The surface that this nanobody covers on coenzyme PQQ synthesis protein D is made of a short strand, an adjoining loop and helices, with nonpolar side chains lying among charged ones. All structures and outcomes here are computed rather than measured, with each effect on binding estimated from a model of the interface.

Target sequence: MDIAKRERLERAGEAVSTEIDGAIVILQTEDGIYYQLDGVGRRIWELLEEPASLEALVSALVAEFEVDKNRCLADTEALLGELLERRLVRRVGDFR

Starting nanobody: QVQLVESGGGLVQAGGSLTLSCVASGRTFSTYAMGWFRQAPGKEREFVAAISARTGLKNYADSVKGRFTISRDDAKNTVYLQMNSLKPEETAVYYCAALGGGSNYPEPEVYDYWGQGTQVTVSS

Predicted complex (target, then binder):
């Protein structure tokens, strides 16, 4: 799933989360399915407490970690795509 | 095109622990979502746990949440299932499965490749 670099994403209102044993557990309240993220995925979820774009997330992660930017971009895009598919994240509506 | 081989099954006392392993042959393990399913005699195959490729997003059946942990090691082409606090009703053949596209799902019908299974027997 392609995500435009400046397109802002946000946690879906139907995705409620909590921390358990160092991981983020997310309940999608519409279908009752639980998901779990740890490591870098947990950090991306934390950064999405406020709406953010792929570009902004990658910039924050590169600034916080000594990681290759291209790898970080690919991994972050993959996770955001999966979070969108599962309705844990949504695109911010029309901002015009 | 992908062969999956489970190991680590056996007999364990209720309340005990067991680690299952599933080794994949093939070059594309790192791009597959991996799952564990189980089937007791006379029952339908049941979802246990799954892990997405790359992202590491995990999904667990409600019945095992907090007791089972799925993980993967792409360098070894292996997915693991750590099972703690085992119950007798978890006696079953446990199957490893792989799904192209990288996202995991609880439905067994979507998985492309399956192992032959490993027996887990939980005694009281």

Residues are numbered sequentially along each chain, without an antibody numbering scheme. The target's strand runs from Ile33 to Leu37, and Asp38 follows in the loop. The helical part includes Val40, Gly41 and Ile44, and a stretch from Asp75 to Arg86. The nanobody's CDR2 loop spans the strand and this stretch, while CDR3 meets the target's Glu85 and Arg86. Each trial is made from, and compared with, the best design so far, called the baseline.

## Trial 1: L57D

Leu57, in CDR2, rests against the target's Tyr35, Leu37, Glu82 and Arg86. Replacing it with aspartate is predicted to impair binding, and leucine stays. The variant cannot be placed reliably on the target, but a likely cost is the exchange of nonpolar contact for a negative charge beside Glu82.

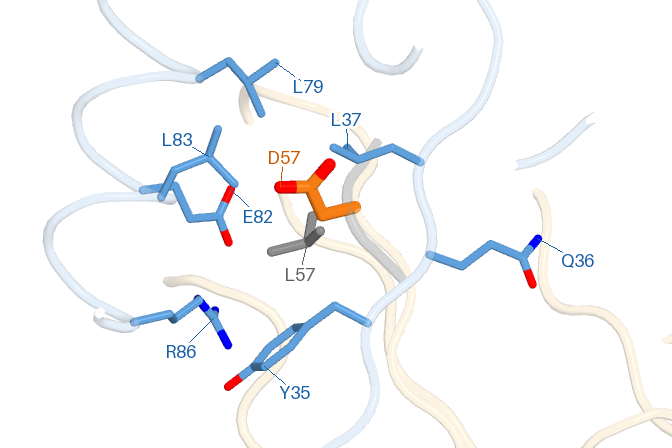
L57D laid onto the earlier pose, with the old side chain gray, the new one orange, and target residues including Tyr35, Leu37 and Glu82 blue. Dashes in these pictures mark polar contacts in a single prediction; some don't hold up in repeat predictions, and the text doesn't count them.

## Trial 2: T55M

Thr55 of CDR2 touches the target's Ala78 and Leu79 and forms a hydrogen bond with Glu82. With methionine here, predicted affinity is far higher, and the variant becomes the baseline.

Met55 reaches the target's Val40 and Ile44 as well as Asp75 and Leu79. Its neighbor Arg54, already in a salt bridge with Asp75, now also lies against that residue. The long, flexible side chain probably fills a nonpolar recess between the helices, more than repaying the lost hydrogen bond.

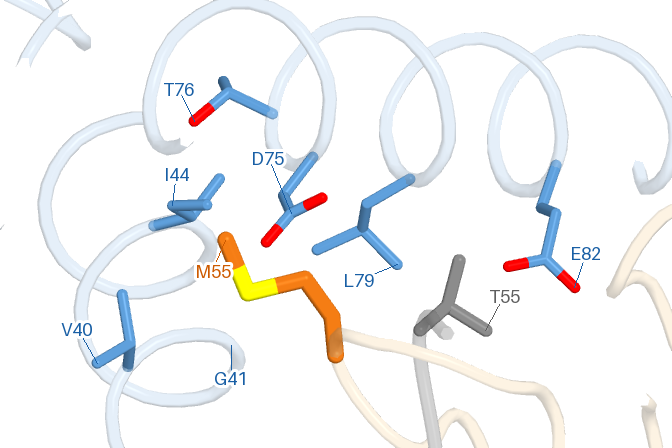
T55M with the target's Val40, Ile44, Asp75 and Leu79.

## Trial 3: P106E

Pro106, in CDR3, has no lasting contact with the target. Glutamate in its place ranks far lower and is not adopted. No dependable model of the complex emerges, so contacts cannot explain the loss. Proline may help shape the loop, or the added acid may be poorly tolerated near the target's Glu82 and Glu85.

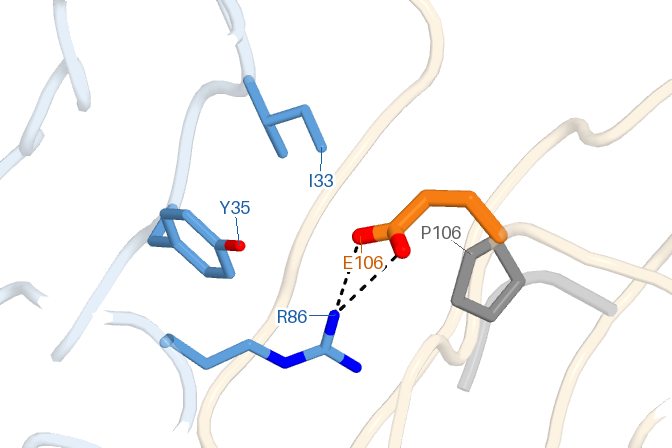
P106E with the target's Ile33, Tyr35 and Arg86.

## Trial 4: Y105R

Tyr105 of CDR3 leans on the target's Glu85 and shares a hydrogen bond with it. Replacement by arginine is predicted to be neutral, leaving the baseline unchanged. Arg105 forms a salt bridge with the same glutamate. Exposed charges must give up favorable contact with water in order to pair, which may be why the exchange brings no clear gain.

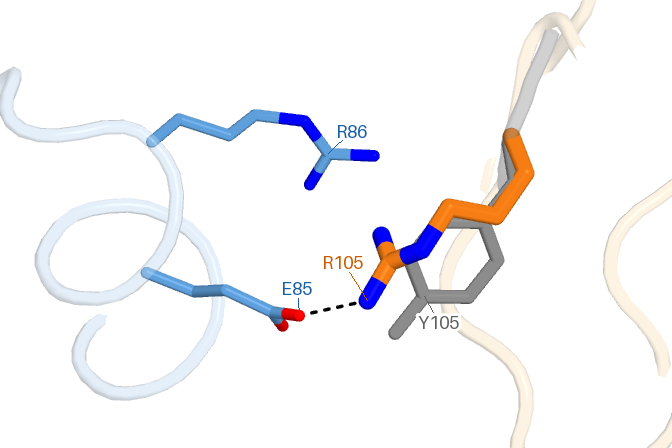
Y105R with the target's Glu85 and Arg86.

## Trial 5: M55W

Tryptophan replaces the binder's Met55, which lies among the target's Val40, Ile44, Asp75 and Leu79. The variant comes out behind in the prediction, so methionine is kept. Trp55 still touches Val40, Asp75 and Leu79 and adds a hydrogen bond to the backbone of Asp75, but it misses Ile44. A broad, rigid ring seems less able to follow the recess than a slender chain.

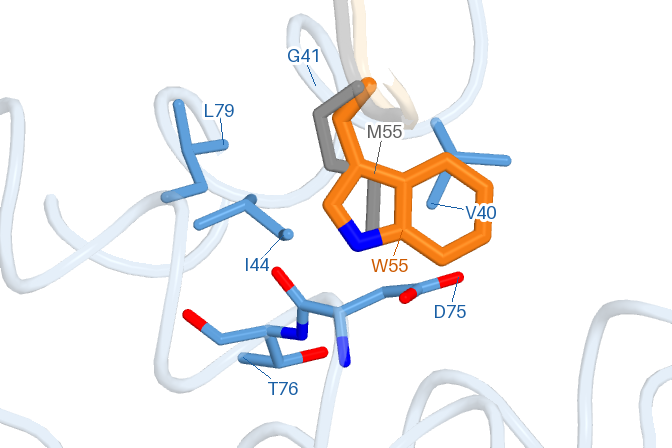
M55W with the target's Val40, Ile44, Asp75 and Leu79.

## Trial 6: S103G/N104T

In CDR3, Ser103 becomes glycine and Asn104 becomes threonine. In the baseline, the serine sits against the target's Glu82, and the asparagine makes a backbone hydrogen bond to Arg86. Together the replacements are predicted to be strongly deleterious, and both are dropped. The variant has no well-defined binding position. Flexible glycine or branched threonine could alter the loop's shape, but their effects cannot be separated here.

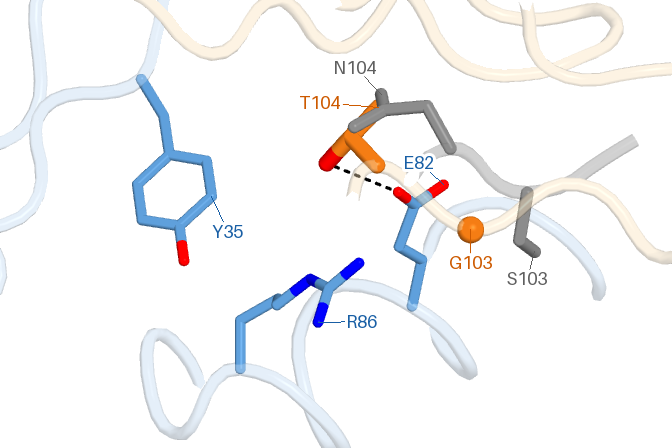
S103G/N104T with the target's Tyr35, Glu82 and Arg86.

## Trial 7: S103D

The binder's Ser103, in contact with the target's Glu82, is now changed alone, to aspartate. Predicted affinity is much lower, and serine remains. The modelled complex is too uncertain to show new contacts, though repulsion from the target's Glu82 and nearby Glu85 is a reasonable inference.

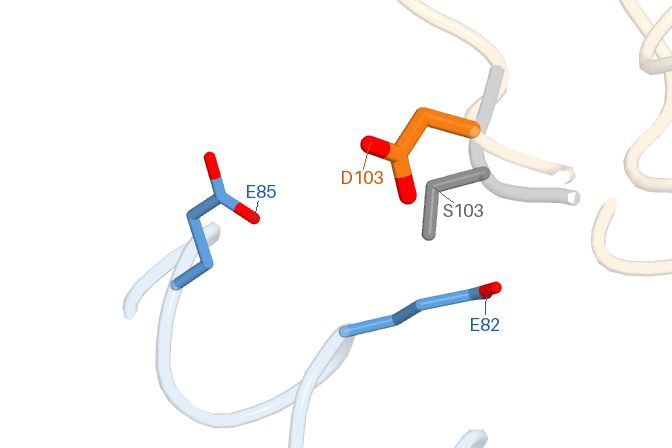
S103D with the target's Glu82 and Glu85.

## Trial 8: Y105N

Asparagine takes the place of the binder's Tyr105, whose partner on the target is Glu85. The design ranks about level with the baseline and is not carried forward. Asn105 makes no persistent contact, while its neighbor Asn104 gains a hydrogen bond to the target's Arg86. Either the tyrosine contributes little, or the new bond offsets its loss.

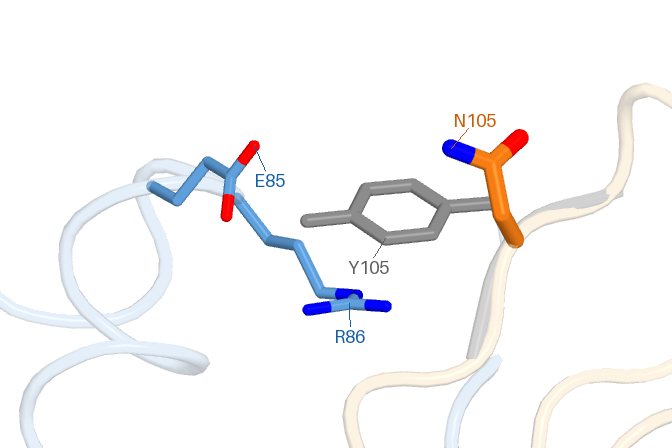
Y105N with the target's Glu85 and Arg86.

## Trial 9: L57V

The binder's Leu57, lying between Tyr35 and Leu37 on the target's strand and Glu82 and Arg86 on its helix, is shortened to valine. This is predicted to impair binding severely, and leucine is retained. No reliable arrangement of the complex is found. Since valine and aspartate both fall behind, nonpolar character alone seems insufficient, and the position probably needs leucine's reach and shape as well.

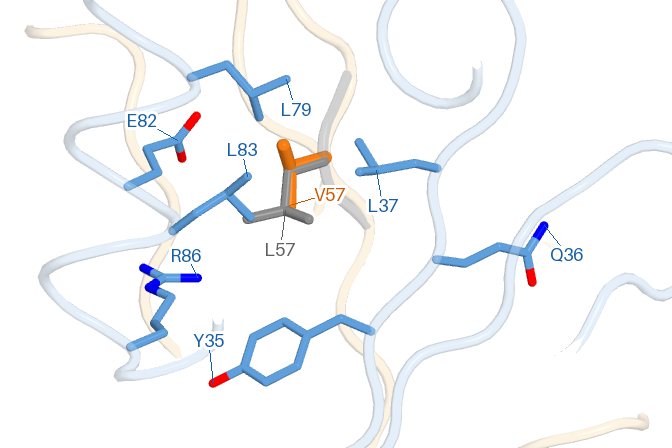
L57V laid onto the earlier pose, with the target's Tyr35, Leu37, Glu82 and Arg86.

## Trial 10: N59L

Asn59 of CDR2 rests on the target's Tyr35. The leucine variant ranks lower and is set aside.

Leu59 touches both Tyr35 and Ile33. Elsewhere, the binder's Phe47 and Pro106 meet Ile33, and its Asp62 meets the target's Tyr34. However, Met55 loses the target's Ile44, and Lys58 loses both its packing against the target's Gln36 and its salt bridge with Asp38. The nanobody appears to shift toward Ile33 at the expense of more valuable contacts.

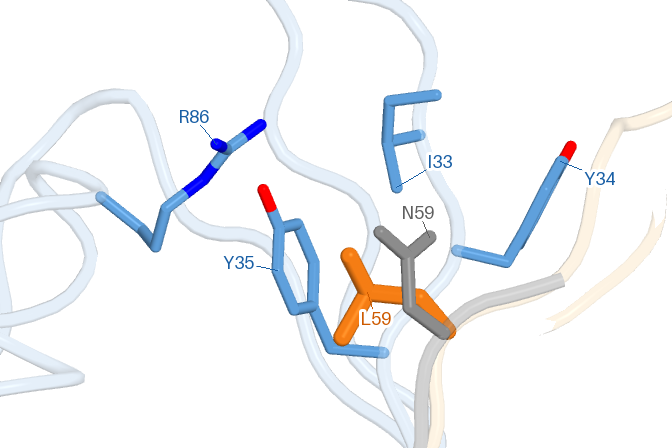
N59L with the target's Ile33, Tyr34 and Tyr35.

## Trial 11: K58L

Lys58 of CDR2 lies along the target's Gln36, with a hydrogen bond joining their backbones, and forms a salt bridge with Asp38. Leucine here comes out far behind in the prediction, and lysine stays. With no trustworthy model of the variant, the cause is open: it could be the missing charge, or a branched side chain that fits poorly beside the strand.

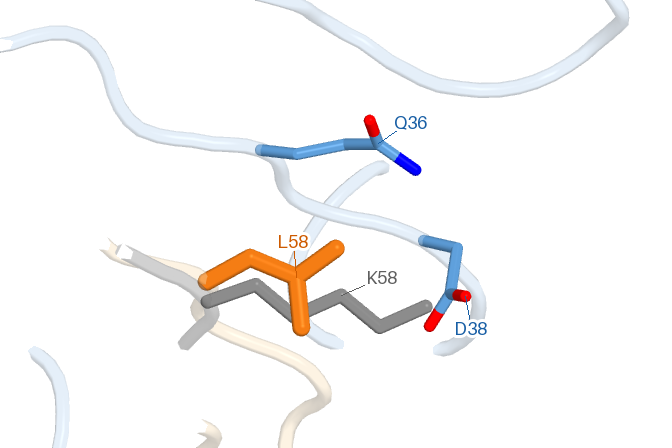
K58L with the target's Gln36 and Asp38.

## Trial 12: Y105S

Serine replaces the binder's Tyr105, removing the ring that lies against the target's Glu85. Predicted affinity is about the same, and the baseline stands. As with asparagine, the small residue has no stable contact, and the binder's Asn104 gains a hydrogen bond to the target's Arg86. In this baseline, position 105 seems to accept quite different side chains.

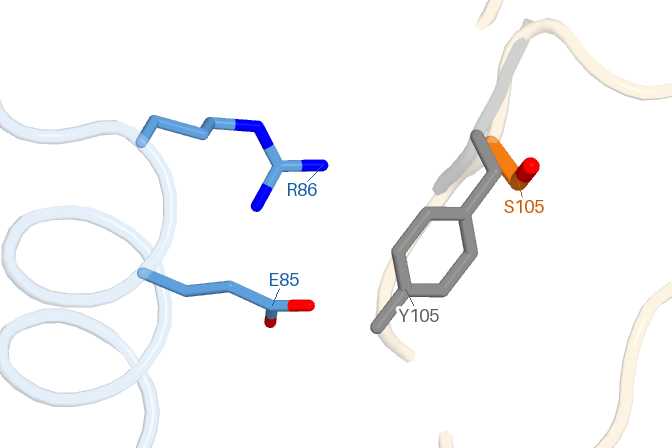
Y105S with the target's Glu85 and Arg86.

## Trial 13: Y105R/P106E

Two CDR3 replacements are combined: arginine for Tyr105, which contacts the target's Glu85, and glutamate for Pro106, which has no regular partner. The pair is predicted to improve binding and enters the baseline.

Arg105 forms a salt bridge with Glu85, although it also comes near the like charge of the target's Arg86. Glu106 pairs with Arg86, and the binder's Asn104 gains a hydrogen bond to it. Alone, Y105R is predicted to be neutral and P106E strongly deleterious, so the benefit belongs to the combination. Plausibly, the adjacent opposite charges complement those on the target, with Arg105 offsetting the added acid and Glu106 easing repulsion between the arginines.

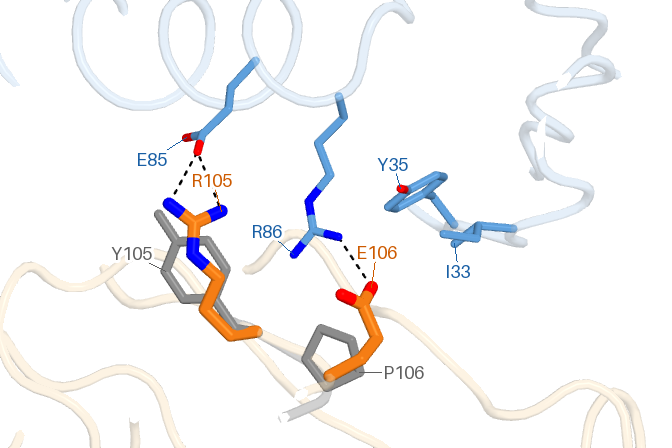
Y105R/P106E with the target's Ile33, Tyr35, Glu85 and Arg86.

## Trial 14: S52H

Ser52, in CDR2, makes a hydrogen bond to the target's Glu82. With histidine in its place the design ranks much lower, so serine is kept. The variant's placement is uncertain. A ring may simply be too large for a spot where a small hydroxyl can approach the glutamate.

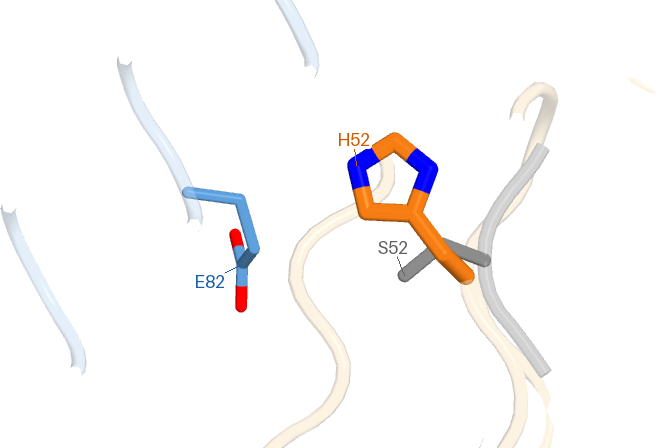
S52H with the target's Glu82.

## Trial 15: N59V

The binder's Asn59, still against the target's Tyr35, is changed to valine. The replacement is predicted to be beneficial and is carried forward. Val59 touches the same tyrosine, so no new partner accounts for the gain. A compact nonpolar side chain may suit the aromatic ring better than an amide does, without the rearrangement seen with leucine.

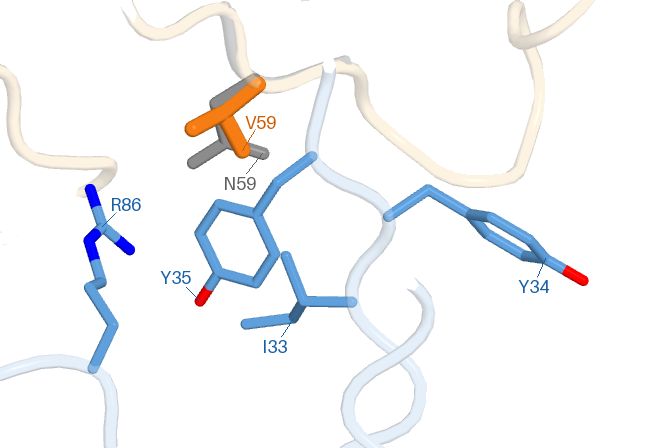
N59V with the target's Ile33, Tyr34 and Tyr35.

## Trial 16: R105Y

The binder's Arg105, paired with the target's Glu85 and close to Arg86, reverts to tyrosine while Glu106 remains. Predicted affinity is far lower, and arginine keeps its place.

Tyr105 now bonds to the target's Glu82, and Glu106 touches Ile33. The binder's Ser103 leaves Glu82 for hydrogen bonds with Glu85 and Arg86. In CDR2, Met55 loses the target's Ile44 and Leu57 loses Glu82. The result echoes P106E alone and suggests that position 105, tolerant beside proline, needs its positive charge beside glutamate.

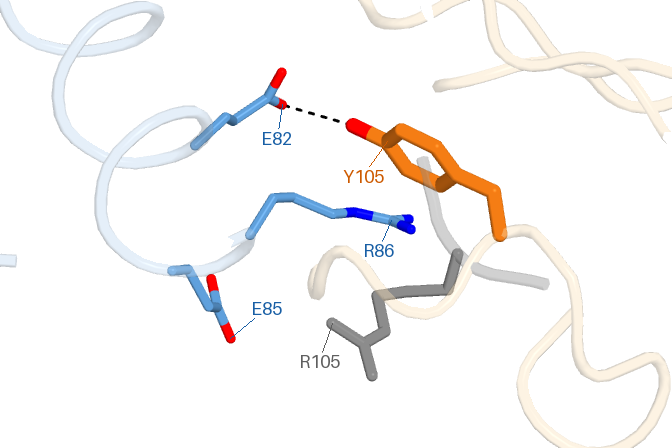
R105Y with the target's Glu82, Glu85 and Arg86.

## Trial 17: M55R

Arginine replaces the binder's Met55, which contacts the target's Val40, Ile44, Asp75 and Leu79. The prediction puts this variant far behind, and methionine remains. Arg55 touches Asp75 and Leu79 but loses Val40 and Ile44, and forms no salt bridge with the aspartate. Length and flexibility appear not to be enough, presumably because a charged tip is costly to bury in the recess.

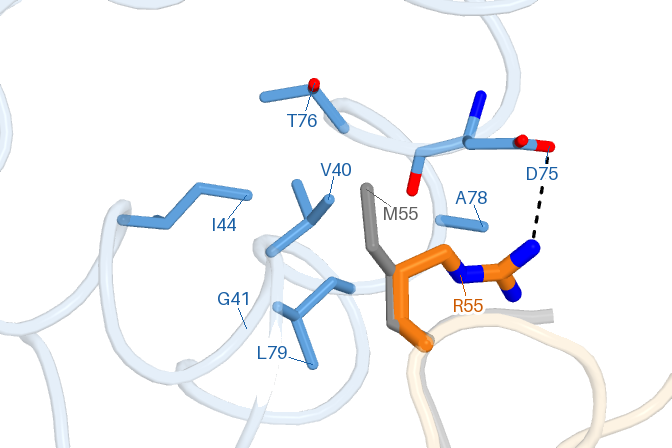
M55R with the target's Val40, Ile44, Asp75 and Leu79.

## Trial 18: K58M

The binder's Lys58, which engages the target's Gln36 and Asp38, becomes methionine. The change is predicted to be neutral, and the baseline keeps lysine. Met58 preserves the backbone hydrogen bond and packing with Gln36 and adds contact with Leu37, but has no salt bridge. The charge therefore seems dispensable. Leucine's result more likely reflects its branched shape, although it comes from an earlier baseline.

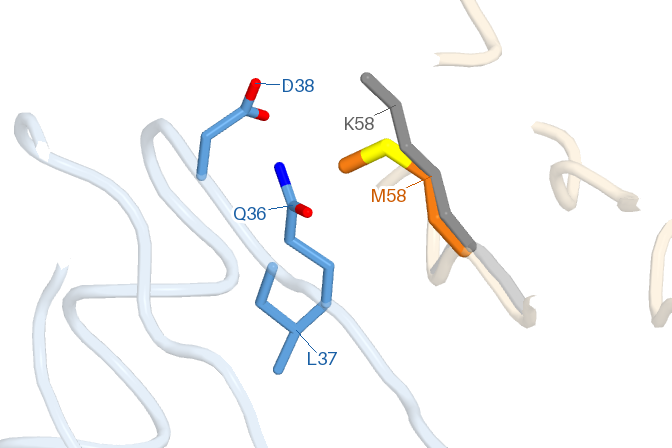
K58M with the target's Gln36, Leu37 and Asp38.

## Trial 19: V59L

The binder's Val59, resting on the target's Tyr35, is lengthened to leucine. The variant ranks far lower, and valine is retained. Leu59 again reaches Ile33 as well as Tyr35, and the binder's Tyr60 gains contact with the target's Gln36. These added contacts do not explain the loss, but leucine now trails both asparagine and valine, which suggests that its bulk disturbs the fit along the strand.

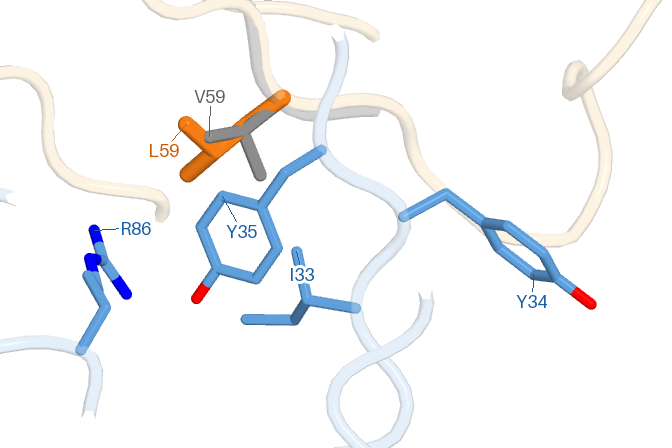
V59L with the target's Ile33, Tyr34 and Tyr35.

## The final design

The best design overall is the one reached in trial 15, carrying T55M/N59V/Y105R/P106E. Its predicted affinity is far higher than that of the starting nanobody, and its interface is modelled with confidence.

Final sequence: QVQLVESGGGLVQAGGSLTLSCVASGRTFSTYAMGWFRQAPGKEREFVAAISARMGLKVYADSVKGRFTISRDDAKNTVYLQMNSLKPEETAVYYCAALGGGSNREEPEVYDYWGQGTQVTVSS

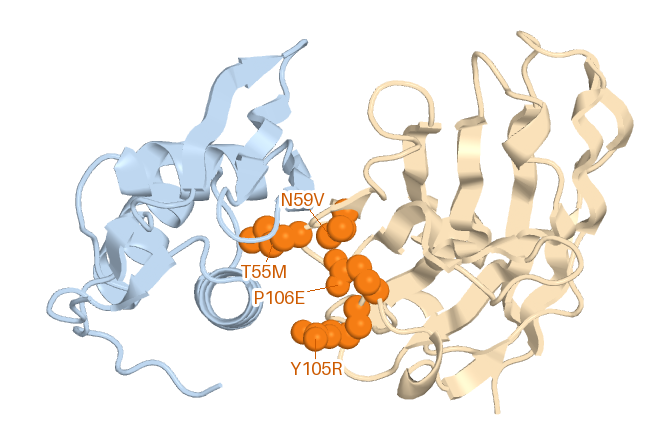
The whole final complex, with the target pale blue, the binder pale orange, and side chains that differ from the start as orange spheres.

## What the target wants from a binder

The predictions favor a CDR2 with nonpolar side chains of closely matched shape: methionine at 55 to reach the target's Val40 and Ile44, leucine at 57 between strand and helix, and compact valine at 59 against Tyr35. Position 58 pairs its backbone with the target's Gln36 and accepts a long, unbranched side chain, either lysine or methionine.

Along the charged helix, they favor keeping small serines at binder positions 52 and 103 beside the target's Glu82. In CDR3, where Asn104 bonds to the target's Arg86, they favor Arg105 and Glu106 introduced together, opposite Glu85 and Arg86.

The predictions argue against a charged or bulky aromatic residue at 55, a shorter one at 57, leucine at 58 or 59, histidine at 52, aspartate at 103, the S103G/N104T pair, and Glu106 without its neighboring arginine. On this surface, matching shape and the local pattern of charge appears to matter more than simply adding contacts.